# Fitting a minibinder to the helical face of a Dabb family protein

A surface that mixes leucines and valines with histidines and charged side chains sets a binder an awkward chemical problem: it must cover the greasy patches without cutting the polar groups off from water or a suitable partner. This is the situation on a largely helical face of a Dabb family protein from Bacteroidales, approached here with a 93-residue minibinder. All the structures are computed, and every verdict on binding is a prediction from a modelled interface rather than a measurement.

Target sequence: MINHIVMFSLKGTDDERKEYAGRFRDAILSLPEKIPGLKGVDVHLNENPCENYDLMIHARFDSHEDLVTYSLHPDHLEAVGVIKTVIDSRACIDYNTED

Starting binder: SLEAAKRRLVLRFIRILVTVAPDIPEEEIDDLIEAIEKDPGKYDEIFERAASIVFRYLKARVNGDPFFVEMIEEALERLAAYFRREIERIERQ

Backbone model:
């Protein structure tokens, strides 16, 4: 299983960042029913005000082809568009697990 | 056979590209499929052509936005690297 972990920090006030992060979470969570090969996805918003990132996405795939399909899918691009103008930074790691 | 395995791989990768770019006219997809069937051994060229077509349509869909164009380029480069690795694996068998 391929695990795709992405974290975003966003620009704006605390309330603005929470609103954008919530809209982005809802858009991402709608994707498993639209994108073949997206096995599952979890999204969590940061609750510690001392940390710098606003949300984390954990997407799971059976293959690299499925990850690429997800990355390029029009519905995924549209979801990223929710935060495009307010992204401050992005961090990503990919790793394999045995399931 | 070796050529049959390569043909199946190219068709699989082209189907992935078509899935992500539904705006591509059926005519262009049919031309790619016909080329695969007629030109044994030219699968690298056919894949490059398919990726170029997909890039054009995805770039248009995002109105050339540099943020999304970079995302698209990175994903297509990753897929191309996988395609090359799989071709090499098949050739070693």
């Amino acid at each position: 299983m391929i695990n795709h972990i992405v974290m975003f920090s966003l620009k704006g006030t605390d309330d603005e960042r929470k609103e954008y992060a919530g809209r982005f979470r809802d858009a991402i969570l709608s994707l498993p029913e639209k994108i073949p090969g997206l096995k599952g996805v979890d999204v969590h918003l940061n609750e510690n005000p001392c940390e710098n990132y606003d949300l984390m996405i954990h997407a799971r795939f059976d293959s690299h082809e499925d990850l690429v399909t997800y990355s390029l899918h029009p519905d995924h691009l549209e979801a990223v568009g929710v935060i495009k103008t307010v992204i401050d930074s992005r961090a990503c790691i990919d790793y394999n697990t045995e399931d | 056979s070796l050529e049959a395995a390569k043909r199946r791989l190219v068709l699989r990768f082209i189907r992935i590209l078509v899935t992500v770019a539904p705006d591509i006219p059926e005519e262009e997809i049919d031309d790619l499929i016909e080329a695969i069937e007629k030109d044994p051994g030219k699968y690298d060229e056919i894949f490059e052509r398919a990726a170029s077509i997909v890039f054009r349509y995805l770039k248009a869909r995002v109105n050339g936005d540099p943020f999304f164009v970079e995302m698209i380029e990175e994903a297509l480069e990753r897929l191309a690297a996988y395609f090359r690795r799989e071709i090499e694996r098949i050739e070693r068998q």

At the outset, the binder's helix 4 runs along the site from the target's Lys84 and Ile87, past Leu72, to His64. Helix 1 lies beside the target's Glu65 and Thr69, and helix 3 reaches its Leu72 and Pro74. Each step makes a pair of substitutions in the incumbent, the best binder up to that point.

## Around the target's His64 and Glu65

Step 1 makes R78F and E88R, and predicted binding improves on the starting design. In the binder's helix 4, Arg78 has no lasting contact with the target, whereas Phe78 rests against the target's His64 and Val68. Position 88 stays clear of the target either way, and the binder's Tyr82 gains a hydrogen bond to target Glu65. The new ring, covering nonpolar surface, is the likelier contributor, though it is not tested alone. Both substitutions are kept.

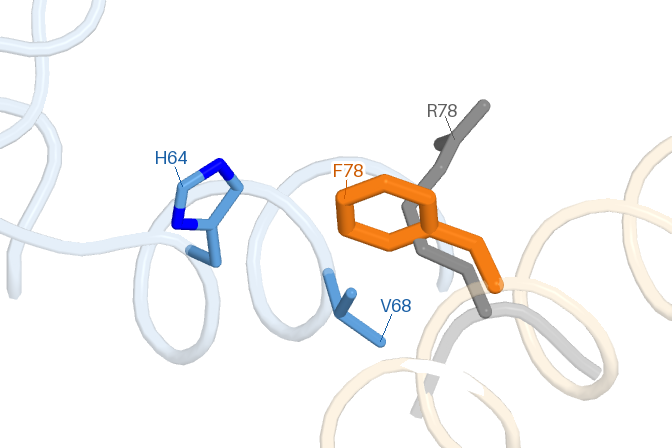
R78F beside target His64 and Val68, with the old side chain gray, the new one orange and target residues blue. Throughout, dashed lines are the polar contacts of just the one model drawn; the description keeps to bonds found in a majority of the models.

In step 2, I16V and Y82V are predicted to strengthen binding. Val16, in the binder's helix 1, keeps the isoleucine's contact with target Glu65 and adds Thr69. In helix 4, Val82 still touches target His64 but gives up the tyrosine's contact and hydrogen bond with Glu65. That bond is evidently dispensable, and smaller side chains may let the helices settle more comfortably. This variant becomes the incumbent.

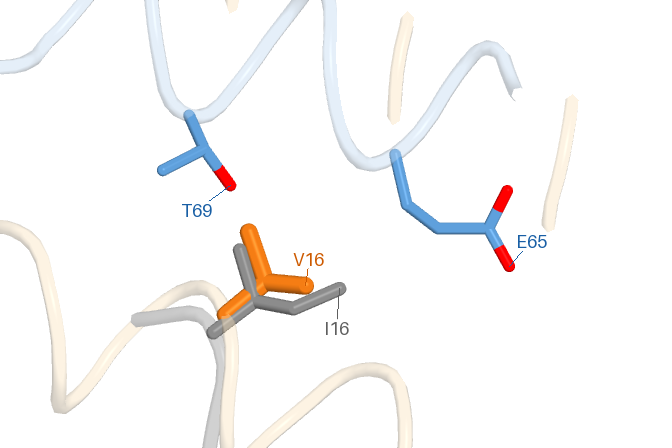
I16V with target Glu65 and Thr69.

After F13Y and L76F in step 3, the predicted affinity is lower. Binder Tyr13, in helix 1, lies against target Glu65 as the phenylalanine does and adds a hydrogen bond. Phe76, in helix 4, meets target Leu72 just as the leucine does. The contacts do not explain the decline, but an extra hydrogen bond is clearly no guarantee of a gain. Neither substitution is kept.

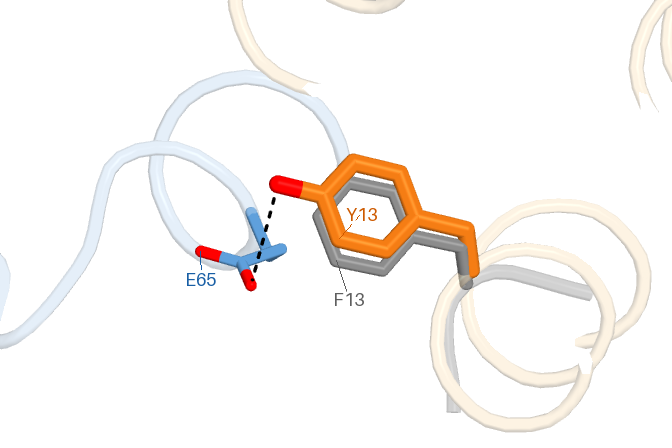
F13Y next to target Glu65.

## The flanks of the site

With R12Y and F67W, step 4 sees predicted binding go down. In helix 1, the binder trades Arg12's salt bridge to target Glu65 for a neutral hydrogen bond and some packing. Early in helix 4, Trp67 finds only the phenylalanine's partners, target Val80, Lys84 and Ile87. Meanwhile binder Phe13 leaves target Glu65, and binder Met71 leaves target Val80. Either the lost charge pair or the bulkier ring could be responsible, and the incumbent stays.

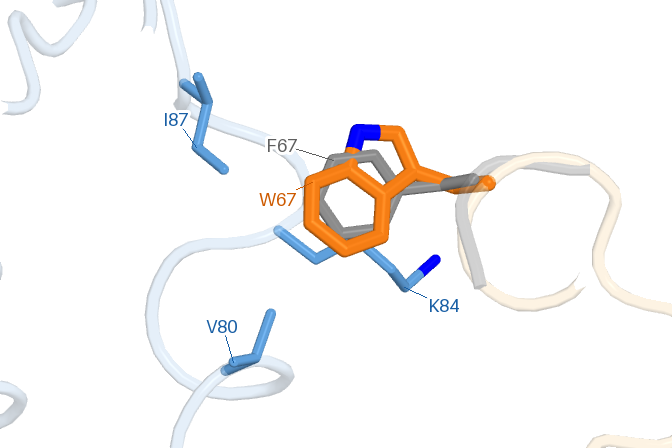
F67W among target Val80, Lys84 and Ile87.

Step 5 sets the incumbent against a V16I, E26K variant, and the incumbent is the better predicted binder. Restoring the binder's Ile16 preserves contact with target Glu65 but loses Thr69, while position 26, in helix 2, is away from the interface with either charge. This mirrors step 2 and suggests that valine fits better, although the charge reversal could also matter.

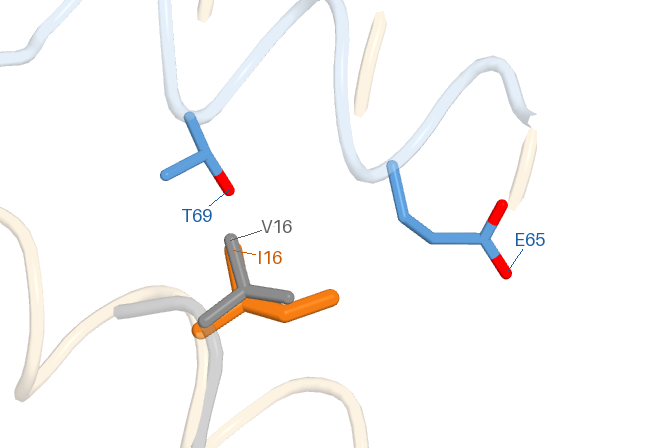
V16I with target Glu65 and Thr69.

Step 6, F13L with F68Y, leaves predicted binding about level with the incumbent. Binder Leu13 maintains the contact with target Glu65. In helix 4, Tyr68 keeps target Leu77 and Lys84 and exchanges Val80 for Gly81, while binder Ile72 gains target Leu77. These conservative replacements seem to cover much the same ground, and neither is adopted.

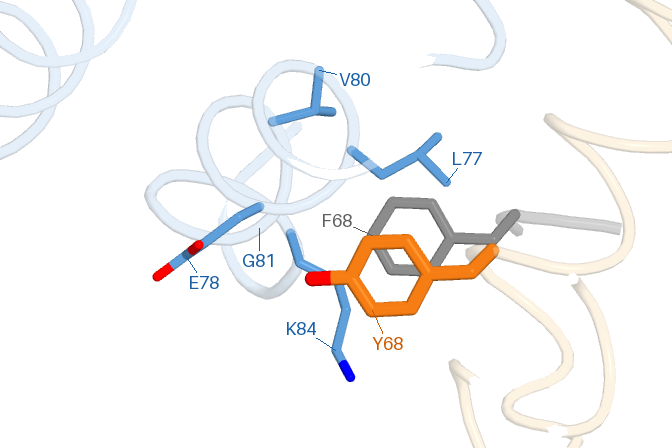
F68Y with target Leu77, Glu78, Val80, Gly81 and Lys84.

In step 7, R61K and D65N are predicted to weaken binding. Binder Arg61, in helix 3, leans on target Pro74, which the lysine only grazes. In the following loop, Asn65 has nearly the aspartate's shape but no charge, and the salt bridge to target Lys84 disappears. Binder Phe67 loses that lysine too. This edge of the interface appears to loosen, and the pair is dropped.

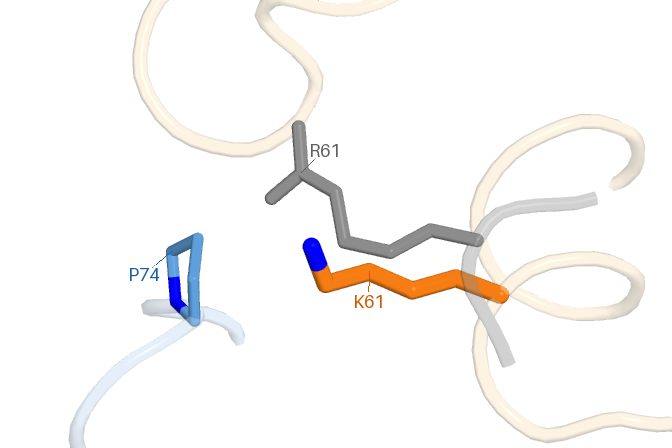
R61K near target Pro74.

## The middle of the site, around the target's Leu72

After F13K and V20L in step 8, the computed affinity is lower. Binder Lys13 forms a salt bridge with target Glu65, but the binder's own Glu86 now lies near that same acid, where it should be repelled. In helix 1, Leu20 retains target Thr69 but shifts from Leu72 to Val68, and binder Leu58 also loses target Leu72. Repulsion and poorer packing may outweigh the new ion pair, and the incumbent is unchanged.

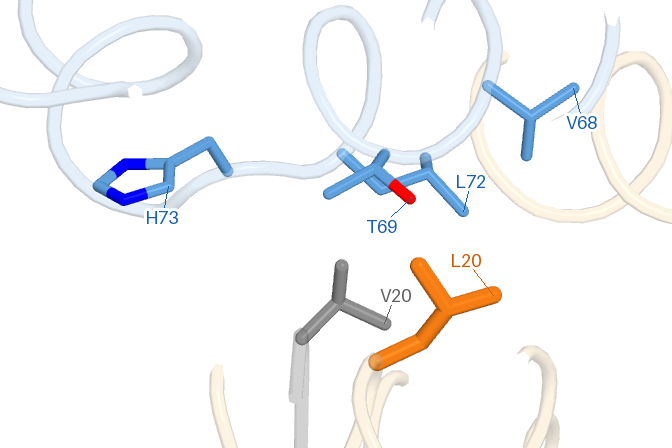
V20L with target Val68, Thr69, Leu72 and His73.

With A75W and L79F, both in helix 4, step 9 sees predicted binding go up sharply. Binder Ala75 touches only target Leu72, whereas Trp75 also reaches Leu67, Ser71 and the strand residue His4. Phe79 keeps the leucine's partners, target Glu65 and Val68, while offering a broader face. Binder Val20 gains target His73, and binder Met71 lets go of target Val80. The indole plausibly fills space that alanine leaves empty, though the gain belongs to the pair. Both enter the incumbent.

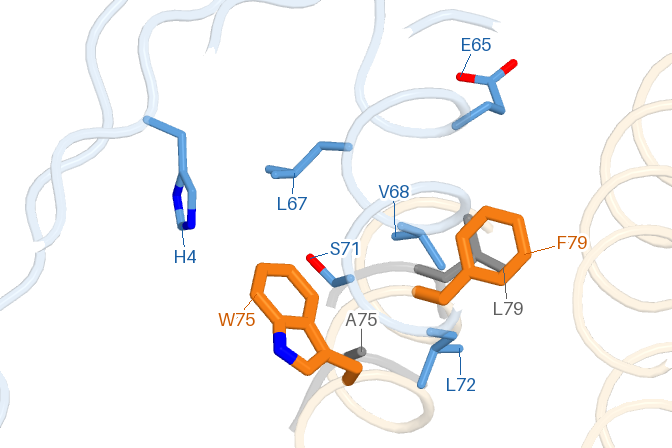
A75W and L79F with target His4, Glu65, Leu67, Val68, Ser71 and Leu72.

Between the incumbent and the R61A, W75Q variant of step 10, the prediction favors the incumbent by far. Binder Gln75 hydrogen-bonds to target Ser71 and still touches Leu72, but no longer reaches His4 or Leu67. Ala61 falls short of target Pro74, and binder Val20 loses target His73. A polar bond seems a poor exchange for the indole's coverage, although trimming Arg61 may share the blame.

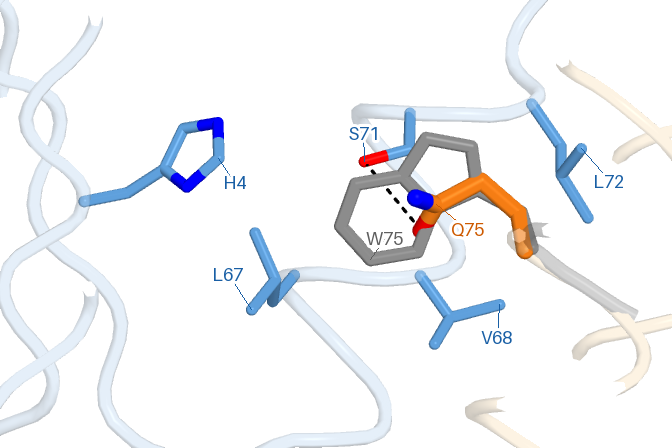
W75Q with target His4, Leu67, Val68, Ser71 and Leu72.

## Charge pairs and nonpolar patches across the face

Step 11 makes R12A and D65G, and predicted binding is far weaker than the incumbent's. These remove the binder's salt bridges to target Glu65 and Lys84, at opposite ends of the site, and glycine may also loosen the loop. The variant has no reliable modelled placement, so new contacts cannot be read. The charge pairs may help hold the binder in register, and both original residues stay.

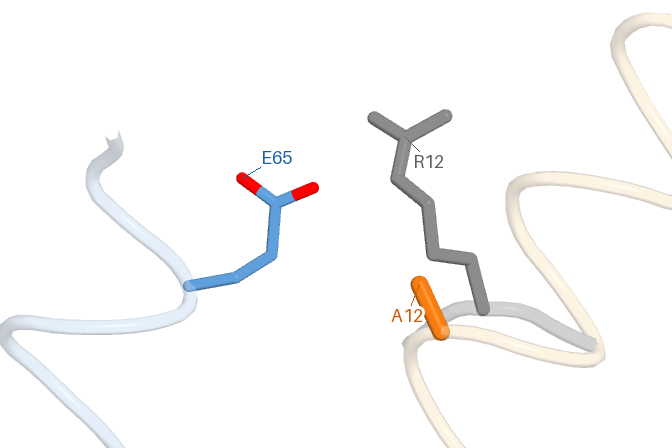
R12A near target Glu65, with the variant superimposed on the earlier design's pose.

In step 12, V20K and F78M are predicted to weaken binding greatly. Binder Val20 sits against target Thr69, Leu72 and His73, with no acid among them to pair with a lysine. Methionine, for its part, is a flexible substitute for the flat ring covering target His64, Leu67 and Val68. Again the docking is uncertain, so these explanations rest on the incumbent's structure, which is retained.

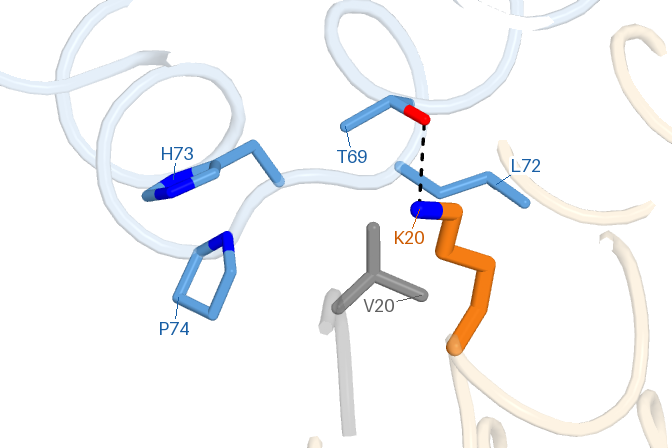
V20K with target Thr69, Leu72, His73 and Pro74.

After F67V and F78Q in step 13, the expected affinity is much lower. Binder Val67 no longer holds target Val80, Lys84 or Ile87, and Gln78 abandons target His64, Leu67 and Val68. Other contacts reshuffle: binder Trp75 gains target His76, for instance, while binder Ile72 loses target Leu72. A short side chain and a polar one apparently cannot stand in for the rings near either end of helix 4, and both are discarded.

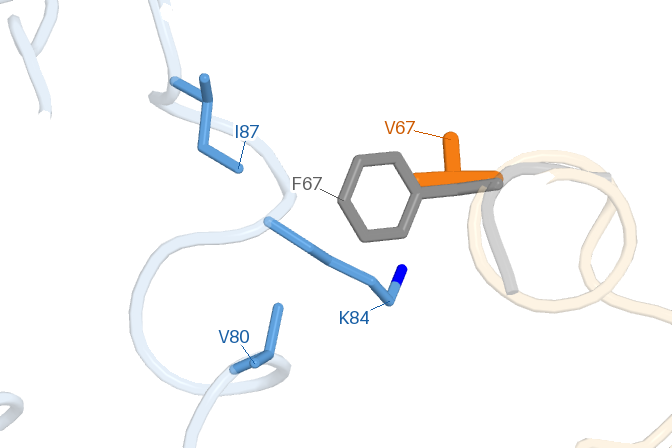
F67V with target Val80, Lys84 and Ile87.

With V20M and M71Y, step 14 sees predicted binding drop steeply. In helix 4, Tyr71 keeps the methionine's contact with target Leu77, adds Ser71 and Leu72, and hydrogen-bonds to His76 and the Ser71 backbone. Binder Met20, however, loses target Thr69 and His73 while gaining Val68, and binder Val16 loses Thr69 too. As in step 8, a longer residue at 20 may unseat helix 1, though the tyrosine could itself be crowding the interface. Neither is kept.

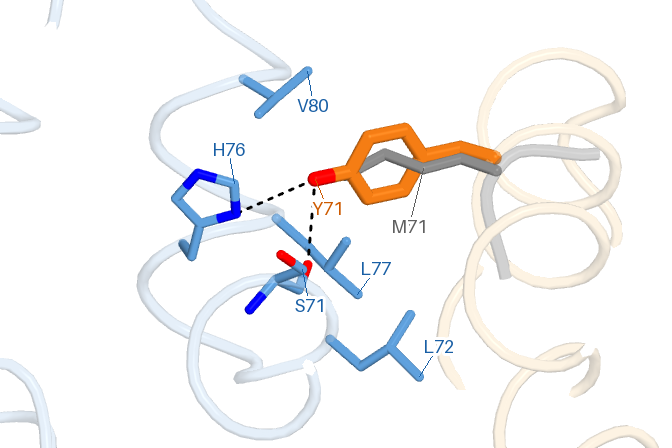
M71Y with target Ser71, Leu72, His76, Leu77 and Val80.

Step 15 tries R12M and F68L, and the incumbent remains much the better predicted binder. Binder Met12 touches target Glu65 but cannot pair with its charge. Leu68 keeps target Val80 and Lys84 but loses Leu77, which both phenylalanine and tyrosine reach. Binder Arg85 also loses a hydrogen bond to target His64. Charge at 12 and a ring at 68 both look useful, but their effects cannot be separated here.

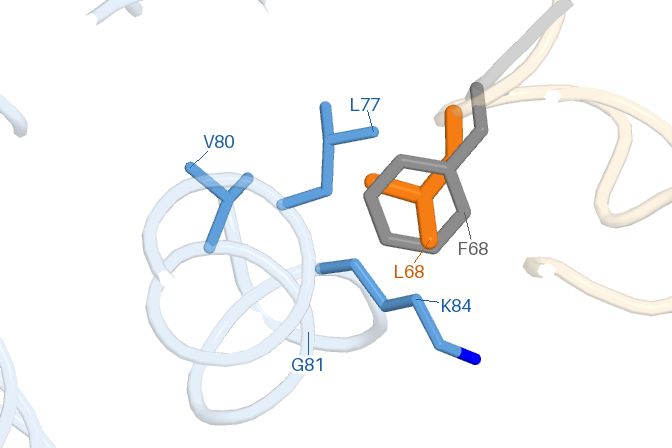
F68L with target Leu77, Val80, Gly81 and Lys84.

## The target's His64 to Thr69 stretch

Step 16, K59V with R85E, leaves predicted binding essentially where the incumbent has it. Binder position 59, in helix 3, makes no persistent contact before or after. Glu85, late in helix 4, gives up the arginine's hydrogen bond to target His64, which suggests that this peripheral bond contributes little. The pair is not carried forward.

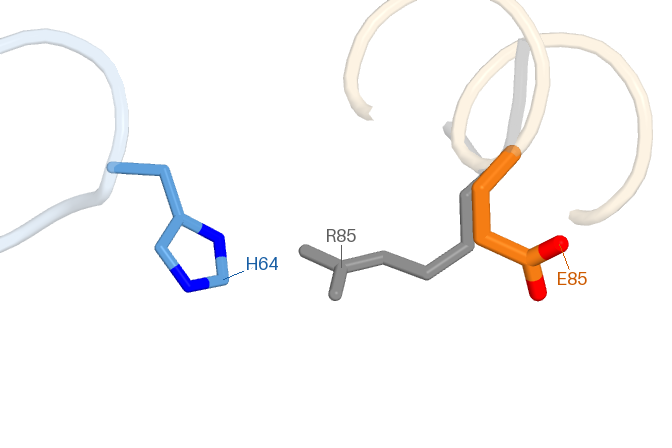
R85E near target His64.

In step 17, D65Q and F79H are predicted to weaken binding severely. Glutamine removes the binder's charge opposite target Lys84, and histidine puts a more polar ring where Phe79 meets target Val68 and Glu65. Either could be costly, but the modelled arrangement is too doubtful to show what replaces those contacts. The incumbent stands.

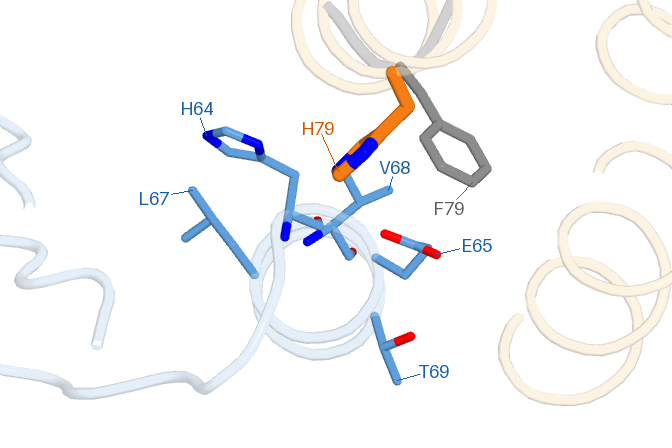
F79H with target His64, Glu65, Leu67, Val68 and Thr69, the variant superimposed on the earlier design's pose.

After V16I and F79V in step 18, the predicted affinity is far lower. Binder Ile16 again loses target Thr69, this time touching Val68, and Val79 keeps target Val68 but not Glu65. The binder's Phe13, Val20 and Leu58 lose target Glu65, His73 and Leu72 respectively, despite small gains around target Val80 and Gly81. The contacts of helices 1 and 3 seem sensitive to this swap of bulk, and it is not adopted.

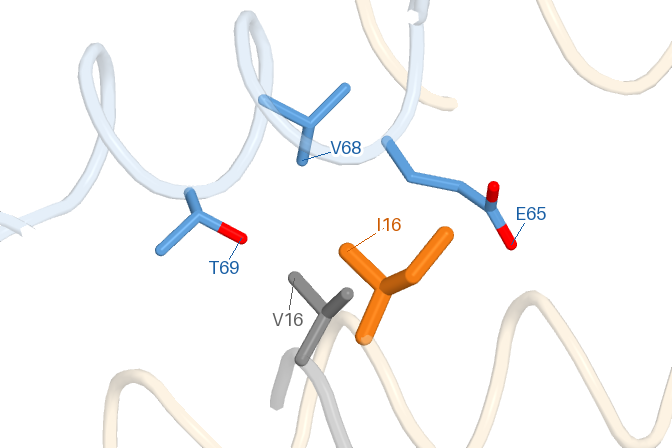
V16I with target Glu65, Val68 and Thr69.

## What this surface asks of a binder

The best design is the one from step 9, carrying I16V, A75W, R78F, L79F, Y82V and E88R. Its interface is modelled with confidence, and it is predicted to bind far better than the start.

Final binder: SLEAAKRRLVLRFIRVLVTVAPDIPEEEIDDLIEAIEKDPGKYDEIFERAASIVFRYLKARVNGDPFFVEMIEEWLEFFAAVFRREIRRIERQ

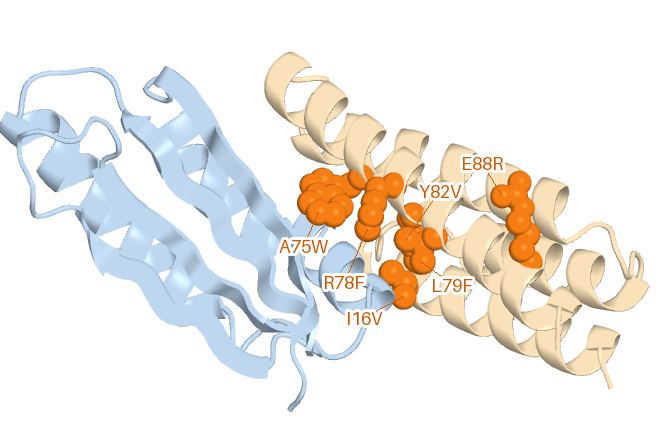
The whole final complex, with the target pale blue, the binder pale orange and side chains that differ from the start as orange spheres.

Because substitutions come in pairs, preferences at single positions remain inferences. The predictions favor an aromatic face on the binder's helix 4: Trp75 reaching target His4, Leu67, Ser71 and Leu72, Phe78 and Phe79 around target Val68, and Phe67 with a ring at 68 over the target's Leu77 to Ile87 stretch. Beside this, they favor compact valines at binder positions 16 and 20, against target Thr69 and Leu72. At the edges, they favor binder Arg12 opposite target Glu65, binder Asp65 opposite target Lys84, and binder Arg61 along target Pro74.

They disfavor neutralizing those salt bridges, lengthening the helix 1 valines, and replacing the helix 4 rings with small or polar side chains. Extra hydrogen bonds and extra bulk do not pay off by default. In these models, a larger residue is most promising where it reaches uncovered target surface while the surrounding packing and both charge pairs stay in place.